# Design review: a minibinder for a limonene-1,2-epoxide hydrolase domain

The target was a limonene-1,2-epoxide hydrolase domain-containing protein from Sphingomonadaceae.

Target sequence: MIDAEKIVRDFCAAWGEGKIEKPDPDIIASYFATEGEWHMWVPGQVVRGQKAIHAEVKRQREFSTFMECGIVKLVSAGLTVMTERLDYFTMHGVRVSHALVAVYDLDAEGKIVSWREYFDTADLGKQLGMKPEAVIAG

Starting binder sequence: SYLFQKIFNLETAISKLPDKKDKKKAIKLLDEMFQKLVKDEFTDKDLEKFKKQMESLGLNKEIEELYEALKQVMKENKEERQREKRQ

Predicted starting complex, target first:
Amino acid sequence: MIDAEKIVRDFCAAWGEGKIEKPDPDIIASYFATEGEWHMWVPGQVVRGQKAIHAEVKRQREFSTFMECGIVKLVSAGLTVMTERLDYFTMHGVRVSHALVAVYDLDAEGKIVSWREYFDTADLGKQLGMKPEAVIAG
Amino acid sequence: SYLFQKIFNLETAISKLPDKKDKKKAIKLLDEMFQKLVKDEFTDKDLEKFKKQMESLGLNKEIEELYEALKQVMKENKEERQREKRQ
């Protein structure tokens, strides 16, 4: 029997814990099904497949350090998990506290098929010195 | 969202730079930009220097797209400071 809650808690823990060497792209990608999808809220793109997810984790580590992926609340129903998170990381050397909600759909083998994130983009911008919601896409 | 797309595009291009020294320089420039933005210390002179330095690393398209968004951010940050000062 798949313990979806434990899988997602372990997945989130793999992103941080204040260790410079985390997240490990190999470990993160291994949580996904071969064609699993990461739906990034910013910039609104989908990263599809373990190989692409591995590359995206490597890319993010070049510009950020991840200190904590903090679960505030977790609910699950079957193979679907939803988390309220408060993440702590630096992005371009700027400390960020990032509140978000995520949905994780798992397959019968306990692999993530779909990871979708949602958050207040304007709040993130303000923490990065982009205080006004300035630029409207034409 | 619009500004974040431009930043993401620049980051993606930086990640693909073949020369490790160029990549490190580009990352440092981007970090310095944000650190100054957070402190409200990123000037028009800083922006022009930032643009030229990114162009010297072959990131012309990505920086041209980001340049206008950054000018708008700087303008709005200045306007916000003026509103706060009046209240």

All structures and binding outcomes here were computed, with no measurements behind them.

## 1. p.Glu11Ser and p.Gln72Leu

Computed binding fell far below that of the starting binder with p.Glu11Ser and p.Gln72Leu. In binder helix 1, Glu11 had formed a salt bridge with target Arg59, hydrogen-bonded to target His92 and rested against target Phe63. Binder Gln72, in helix 4, had lacked a steady partner. The variant could not be placed reliably on the target. Serine was probably too short, and lacked the charge, to stand in for glutamate, although neither edit was tested alone.

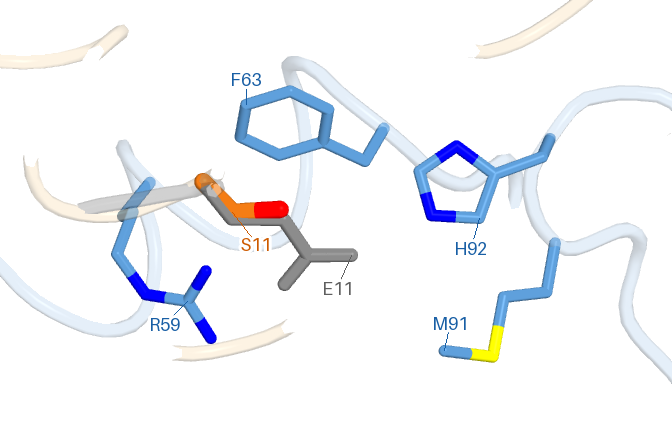
Binder p.Glu11Ser laid onto the earlier pose beside target Arg59, Phe63 and His92, with the old side chain gray, the new one orange and target residues blue. These views use one predicted model apiece and draw its polar contacts as dashes; a bond that most other predictions lack is treated as absent in the text.

## 2. p.Leu37Ile, p.Val38Ala and p.Asn60Ala

The calculation favored p.Leu37Ile, p.Val38Ala and p.Asn60Ala, and all three were carried forward in the running best. In binder helix 2, Leu37 had only grazed target Leu128 and Gly129, whereas Ile37 settled against target Gly129 and Met130. Binder Ala38 kept target Val94 but gave up Leu128, and binder Phe4 lost target Met130. Binder position 60, in helix 4, made no steady contact either way. Isoleucine's branching may have suited this nonpolar loop better, but the credit belonged to the set.

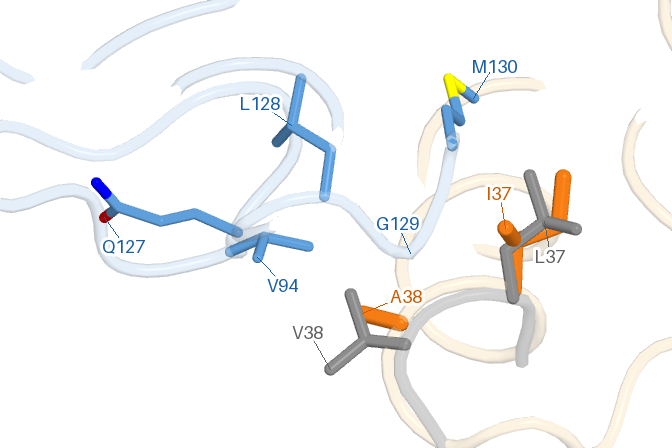
Binder p.Val38Ala and p.Leu37Ile with target Val94, Leu128, Gly129 and Met130.

## 3. p.Phe8Tyr, p.Glu11Thr and p.Phe34Met

Together, p.Phe8Tyr, p.Glu11Thr and p.Phe34Met were strongly disfavored by the calculation. Binder Phe8 had covered target Met40, Pro43, Gln45 and Arg59, while binder Phe34 had lain against target His92, Leu128 and Met130. The binder now adopted another pose, with its Tyr8 at target Glu84, Ala99 and Val101, its Thr11 at target Met82, and its Met34 at target Val101 and Tyr118. Losing the glutamate's polar bonds plausibly helped to unseat it.

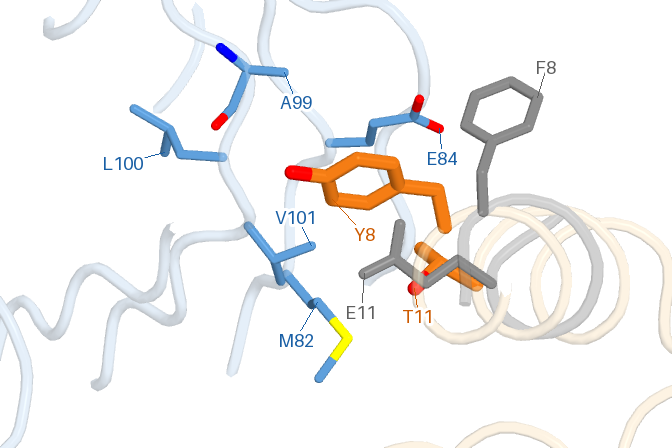
Binder p.Phe8Tyr and p.Glu11Thr near target Met82, Glu84, Ala99 and Val101, with the old binder laid onto the new pose.

## 4. p.Glu11Thr and p.Asp31Ser

Pairing p.Glu11Thr with p.Asp31Ser sent computed binding sharply down. In the running best, binder Glu11 and Asp31 had both hydrogen-bonded to target His92, from helices 1 and 2 respectively. No dependable pose emerged for the variant, perhaps because the histidine had lost both acidic partners at once.

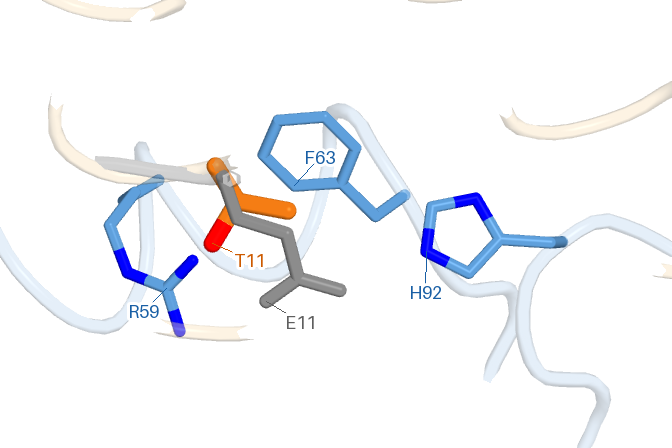
Binder p.Glu11Thr laid onto the earlier pose, with target Arg59, Phe63 and His92.

## 5. p.Ser1Thr, p.Glu11Thr and p.Glu80Asp

A large drop in computed binding followed p.Ser1Thr, p.Glu11Thr and p.Glu80Asp. The pose changed: binder Thr1 hydrogen-bonded to target Asp120, whereas the serine had skimmed target Ile136 and Ala137, and binder Thr11 bonded to target Glu84. In helix 4, binder Glu80 had made a salt bridge with target Lys131, but the shorter aspartate found no stable partner. The new hydrogen bonds apparently did not make up for the original interface.

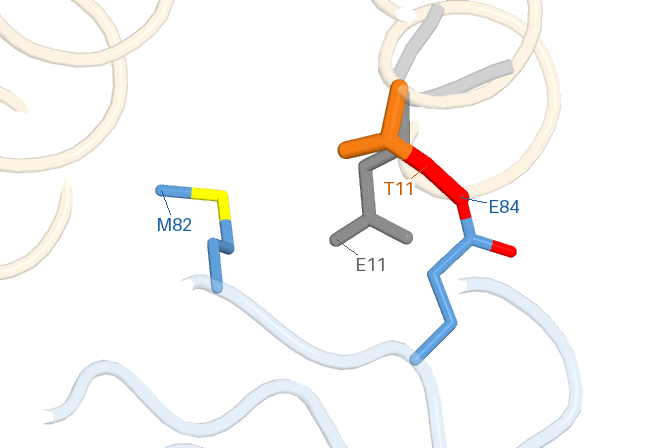
Binder p.Glu11Thr near target Met82 and Glu84, with the old binder laid onto the new pose.

## 6. p.Tyr2Asn and p.Phe34Met

Computed binding was essentially unchanged by p.Tyr2Asn and p.Phe34Met, so the pair was not kept. In the binder's opening loop, Tyr2 had brushed the target's tail; the asparagine hydrogen-bonded to the backbone of target Val135 and touched Ala137. Binder Met34 retained target His92 and Met130 but not Leu128. Elsewhere, binder Leu3 gained target Ala134 and binder Ala38 gained target Leu128, while binder Ile7, Ile37 and Val73 left target Met130. Gains and losses may have canceled.

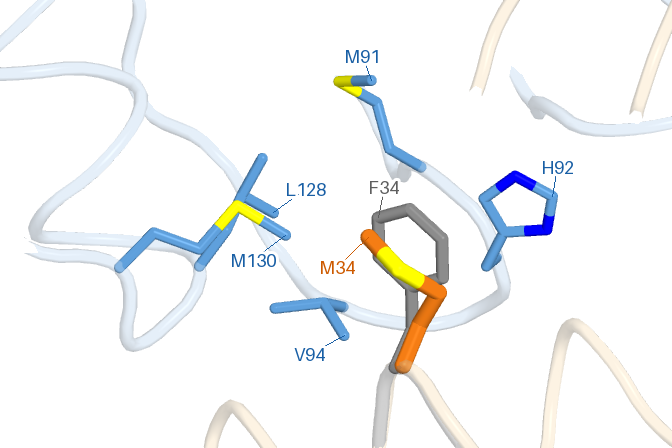
Binder p.Phe34Met with target His92, Leu128 and Met130.

## 7. p.Phe4Val, p.Phe34Ile and p.Glu80Asn

The variant carrying p.Phe4Val, p.Phe34Ile and p.Glu80Asn was disfavored by the calculation. From helix 1, binder Phe4 had spanned target Val42, Thr121, Leu124, Gly125 and Leu128, of which valine reached only Thr121. Binder Ile34 kept only target His92, and binder Asn80 could not maintain the salt bridge to target Lys131. The smaller side chains probably left hydrophobic surface uncovered, though that effect could not be separated from the lost charge.

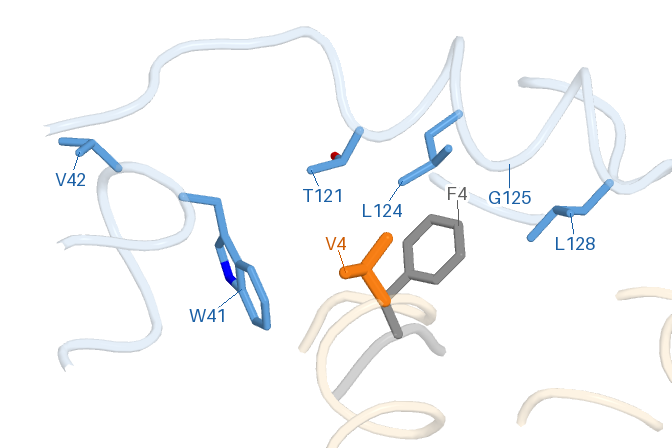
Binder p.Phe4Val with target Val42, Thr121, Leu124, Gly125 and Leu128.

## 8. p.Glu11Thr and p.Leu30Thr

With p.Glu11Thr and p.Leu30Thr, computed binding went down steeply. Binder Thr11 still touched target Phe63, but it offered target Arg59 a hydrogen bond in place of a salt bridge and no longer reached target His92. Binder Leu30, in helix 2, had leaned on that histidine, which the threonine scarcely met. This suggested that staying at the site was not enough without the charge pair and the grip on the histidine.

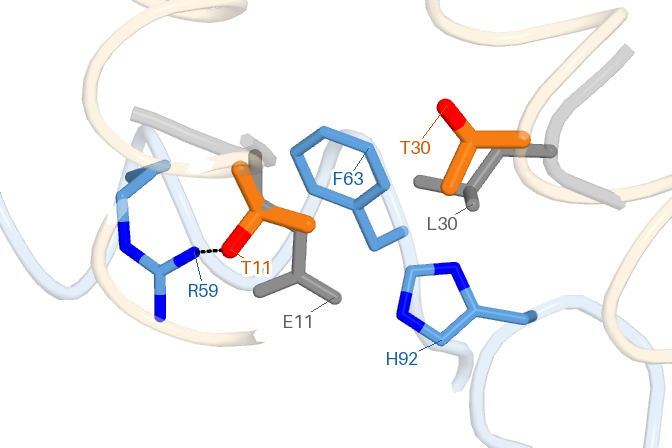
Binder p.Glu11Thr and p.Leu30Thr with target Arg59, Phe63 and His92.

## 9. p.Leu3Val, p.Gln72Asp and p.Asn77Gln

The calculation heavily disfavored p.Leu3Val, p.Gln72Asp and p.Asn77Gln. In helix 1, binder Leu3 had rested on target Met130; valine merely grazed target Gly125, and binder Ile7 also lost the methionine. In helix 4, binder Asn77 had hydrogen-bonded to the backbone of target Gly129, whereas the longer glutamine lay against target Met130 without that bond. Binder position 72 remained unengaged. Side-chain length seemed to matter around this loop even when chemistry was conserved.

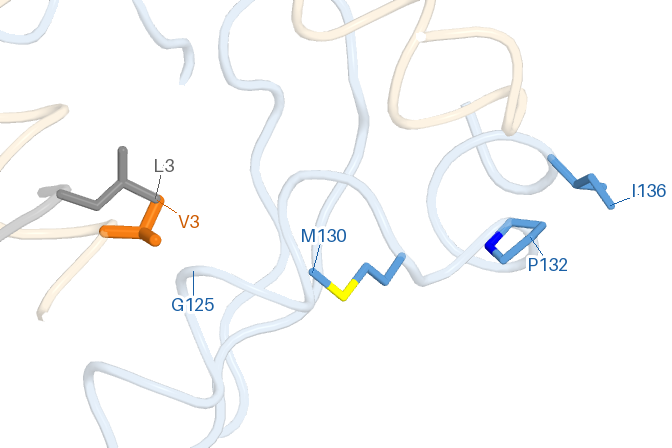
Binder p.Leu3Val with target Gly125, Met130, Pro132 and Ile136.

## 10. p.Ile14Leu and p.Ser15Ala

The helix 1 edits p.Ile14Leu and p.Ser15Ala lowered computed binding. Binder position 14 contacted target Phe63 with either side chain. Binder Ser15, however, had hydrogen-bonded to target Glu62, and alanine, lacking a hydroxyl, only brushed target Arg59. The missing bond was the likelier cause, although leucine's different shape could have contributed.

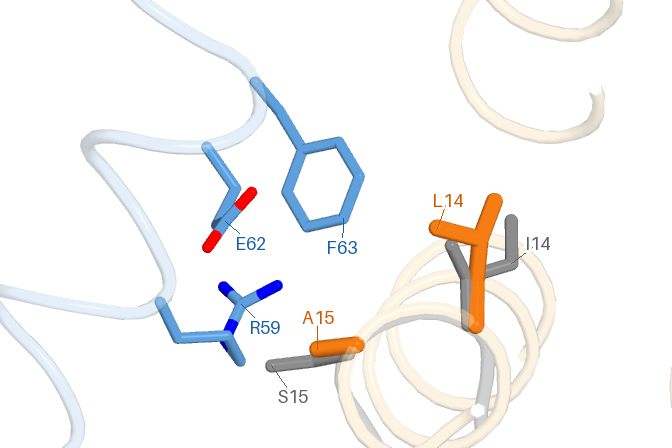
Binder p.Ser15Ala and p.Ile14Leu with target Arg59, Glu62 and Phe63.

## 11. p.Leu30Val and p.Glu76Ala

After p.Leu30Val and p.Glu76Ala, computed binding stayed about level, and the running best stood. Binder Val30 preserved the nonpolar contact with target His92. In helix 4, binder Glu76 had sat close to the like-charged target Glu133, while alanine touched target Lys131 instead. Binder Phe4 gained target Met91, and binder Ile7 lost target Met130. Any relief from repulsion was apparently small or offset.

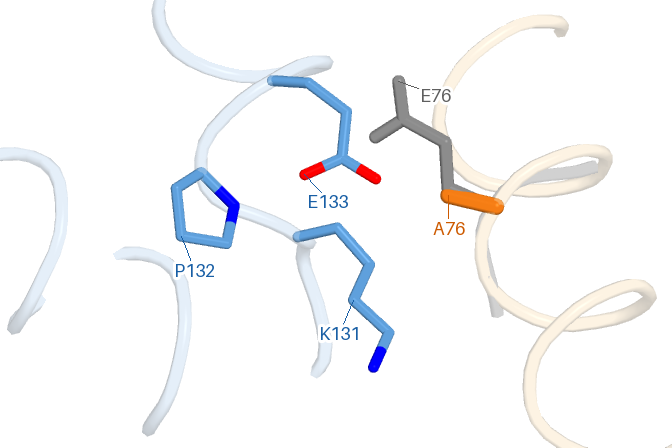
Binder p.Glu76Ala with target Lys131, Pro132 and Glu133.

## 12. p.Ile14Arg and p.Leu30Thr

Introducing p.Ile14Arg and p.Leu30Thr brought computed binding far down. Binder Arg14 traded a hydrophobic contact with target Phe63 for a salt bridge to target Glu62, but also put positive charge beside target Arg59. Binder Thr30 still met target His92. The pose shifted, binder Glu11 lost its salt bridge, and binder Leu3 and Ile7 came off target Met130. The new charge pair seemed to cost more than it supplied.

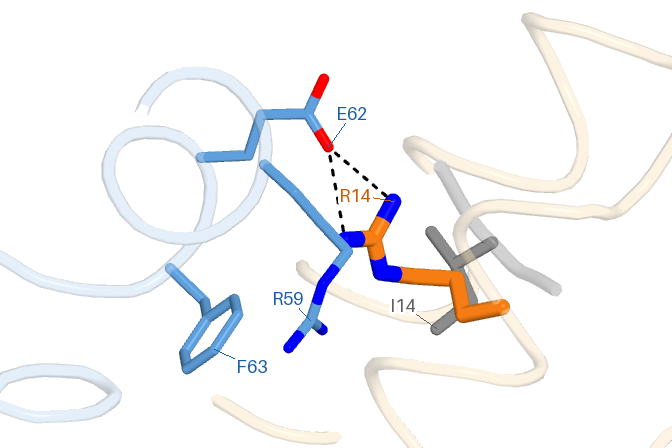
Binder p.Ile14Arg with target Arg59, Glu62 and Phe63.

## 13. p.Leu3Val, p.Leu30Glu and p.Ile37Arg

The combination of p.Leu3Val, p.Leu30Glu and p.Ile37Arg was strongly disfavored by the calculation. Each edited position kept its partners, and binder Arg37 added a hydrogen bond to the backbone of target Gly129. Binder Asn77 lost its own bond to that backbone, however, while binder Phe4 left target Leu128. The contacts did not fully explain so large a drop; partly burying charges where hydrophobic side chains had been was one possible cost.

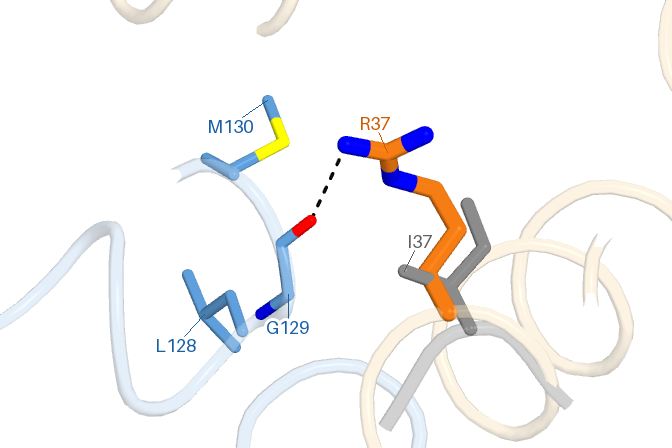
Binder p.Ile37Arg with target Leu128, Gly129 and Met130.

## 14. p.Tyr2Asn and p.Glu76Leu

With p.Tyr2Asn and p.Glu76Leu, computed binding went up, and both joined the running best. Binder Leu76 removed the like charge beside target Glu133 and lay along target Lys131, Glu133 and Ala134. Binder Gln72 also reached that alanine, although binder Ile7 loosened from target Met130. Binder Asn2 only skimmed the target's tail. Because the asparagine had appeared in neutral variant 6, leucine was the likelier contributor, perhaps by covering more surface than alanine had in variant 11. Neither edit was isolated.

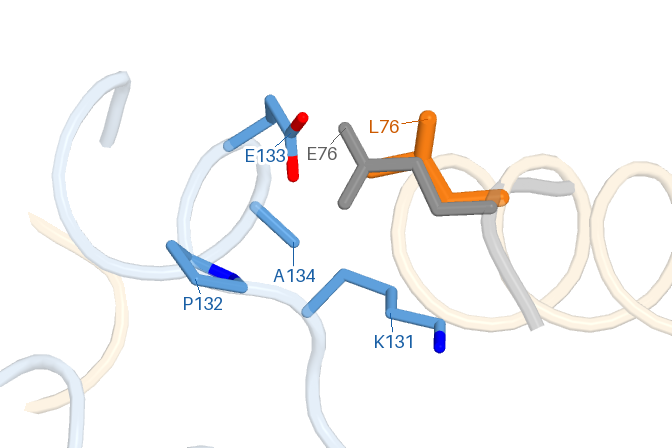
Binder p.Glu76Leu with target Lys131, Glu133 and Ala134.

## 15. p.Ile7Tyr, p.Phe8Tyr and p.Asp31Ser

Against the new running best, p.Ile7Tyr, p.Phe8Tyr and p.Asp31Ser took computed binding down. In helix 1, binder Tyr7 firmed up a marginal contact with target Met130. Binder Tyr8 kept target Pro43 and Arg59, added Met40 and hydrogen-bonded to Glu56. Binder Ser31 bonded to the backbone of target His92, replacing the aspartate's bond to that residue. These richer contacts did not account for the decline, though the lost carboxylate or the cost of burying hydroxyls may have mattered.

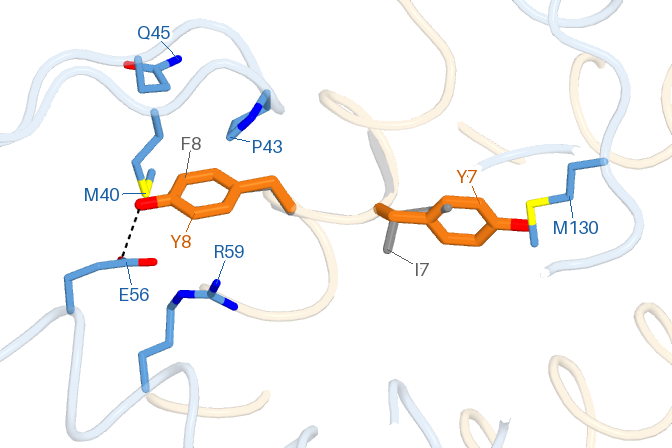
Binder p.Phe8Tyr and p.Ile7Tyr with target Met40, Pro43, Glu56, Arg59 and Met130.

## 16. p.Glu11Thr and p.Gln72Leu

The calculation disfavored p.Glu11Thr with p.Gln72Leu by a wide margin. The binder took a different pose, in which its Thr11 hydrogen-bonded to target Glu84 instead of engaging Arg59, Phe63 and His92. Binder Leu72 lacked the glutamine's contact with target Ala134. The move echoed variants 3 and 5, again suggesting that binder Glu11 anchored the pose.

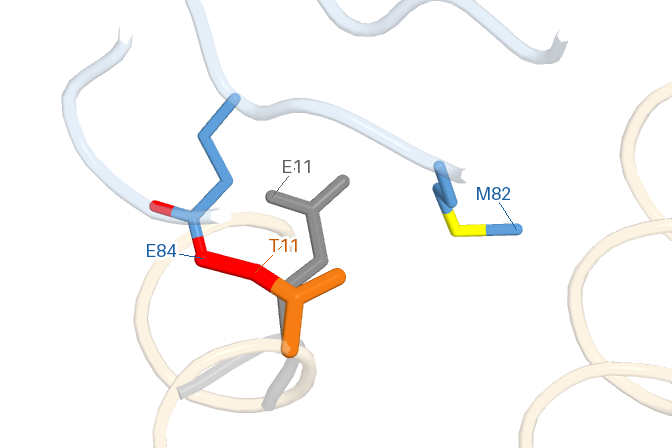
Binder p.Glu11Thr near target Met82 and Glu84, with the old binder laid onto the new pose.

## The final design and what the predictions favored

Variant 14 was the best overall. It improved on the starting design's computed binding and carried p.Tyr2Asn, p.Leu37Ile, p.Val38Ala, p.Asn60Ala and p.Glu76Leu.

Final binder sequence: SNLFQKIFNLETAISKLPDKKDKKKAIKLLDEMFQKIAKDEFTDKDLEKFKKQMESLGLAKEIEELYEALKQVMKLNKEERQREKRQ

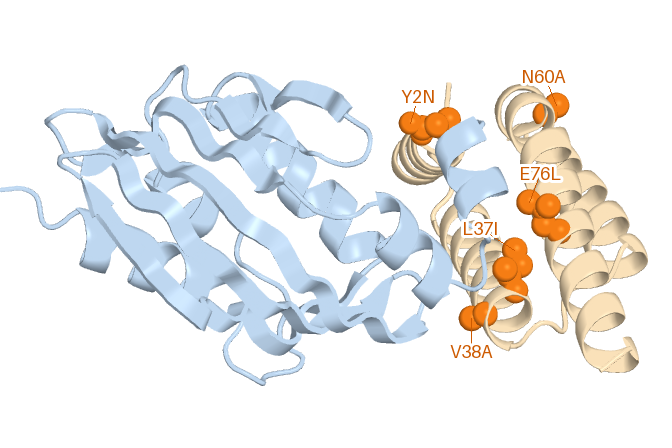
The final complex, with the target pale blue, the binder pale orange and side chains that differ from the start as orange spheres.

The predictions most consistently favored glutamate at binder position 11, facing target Arg59, Phe63 and His92. Every variant with serine or threonine there fared far worse, although each included other edits. Around it, the favored binders kept hydrophobic Ile14 and Leu30, with valine apparently tolerated at 30, and hydrogen-bonding Ser15 and Asp31.

Across the target's nonpolar surface near Pro43, Leu128 and Met130, the predictions favored binder Leu3, Phe4, Phe8, Phe34 and Ile37, with methionine apparently tolerated at 34. In binder helix 4, they favored Asn77 for the target's Gly129 backbone and nonpolar Leu76 beside target Glu133. Judging from these combined edits, the changes to avoid in the binder were smaller side chains at 3 and 4, tyrosine at 8, charges at 14, 30 and 37, threonine at 30 and, above all, the loss of Glu11.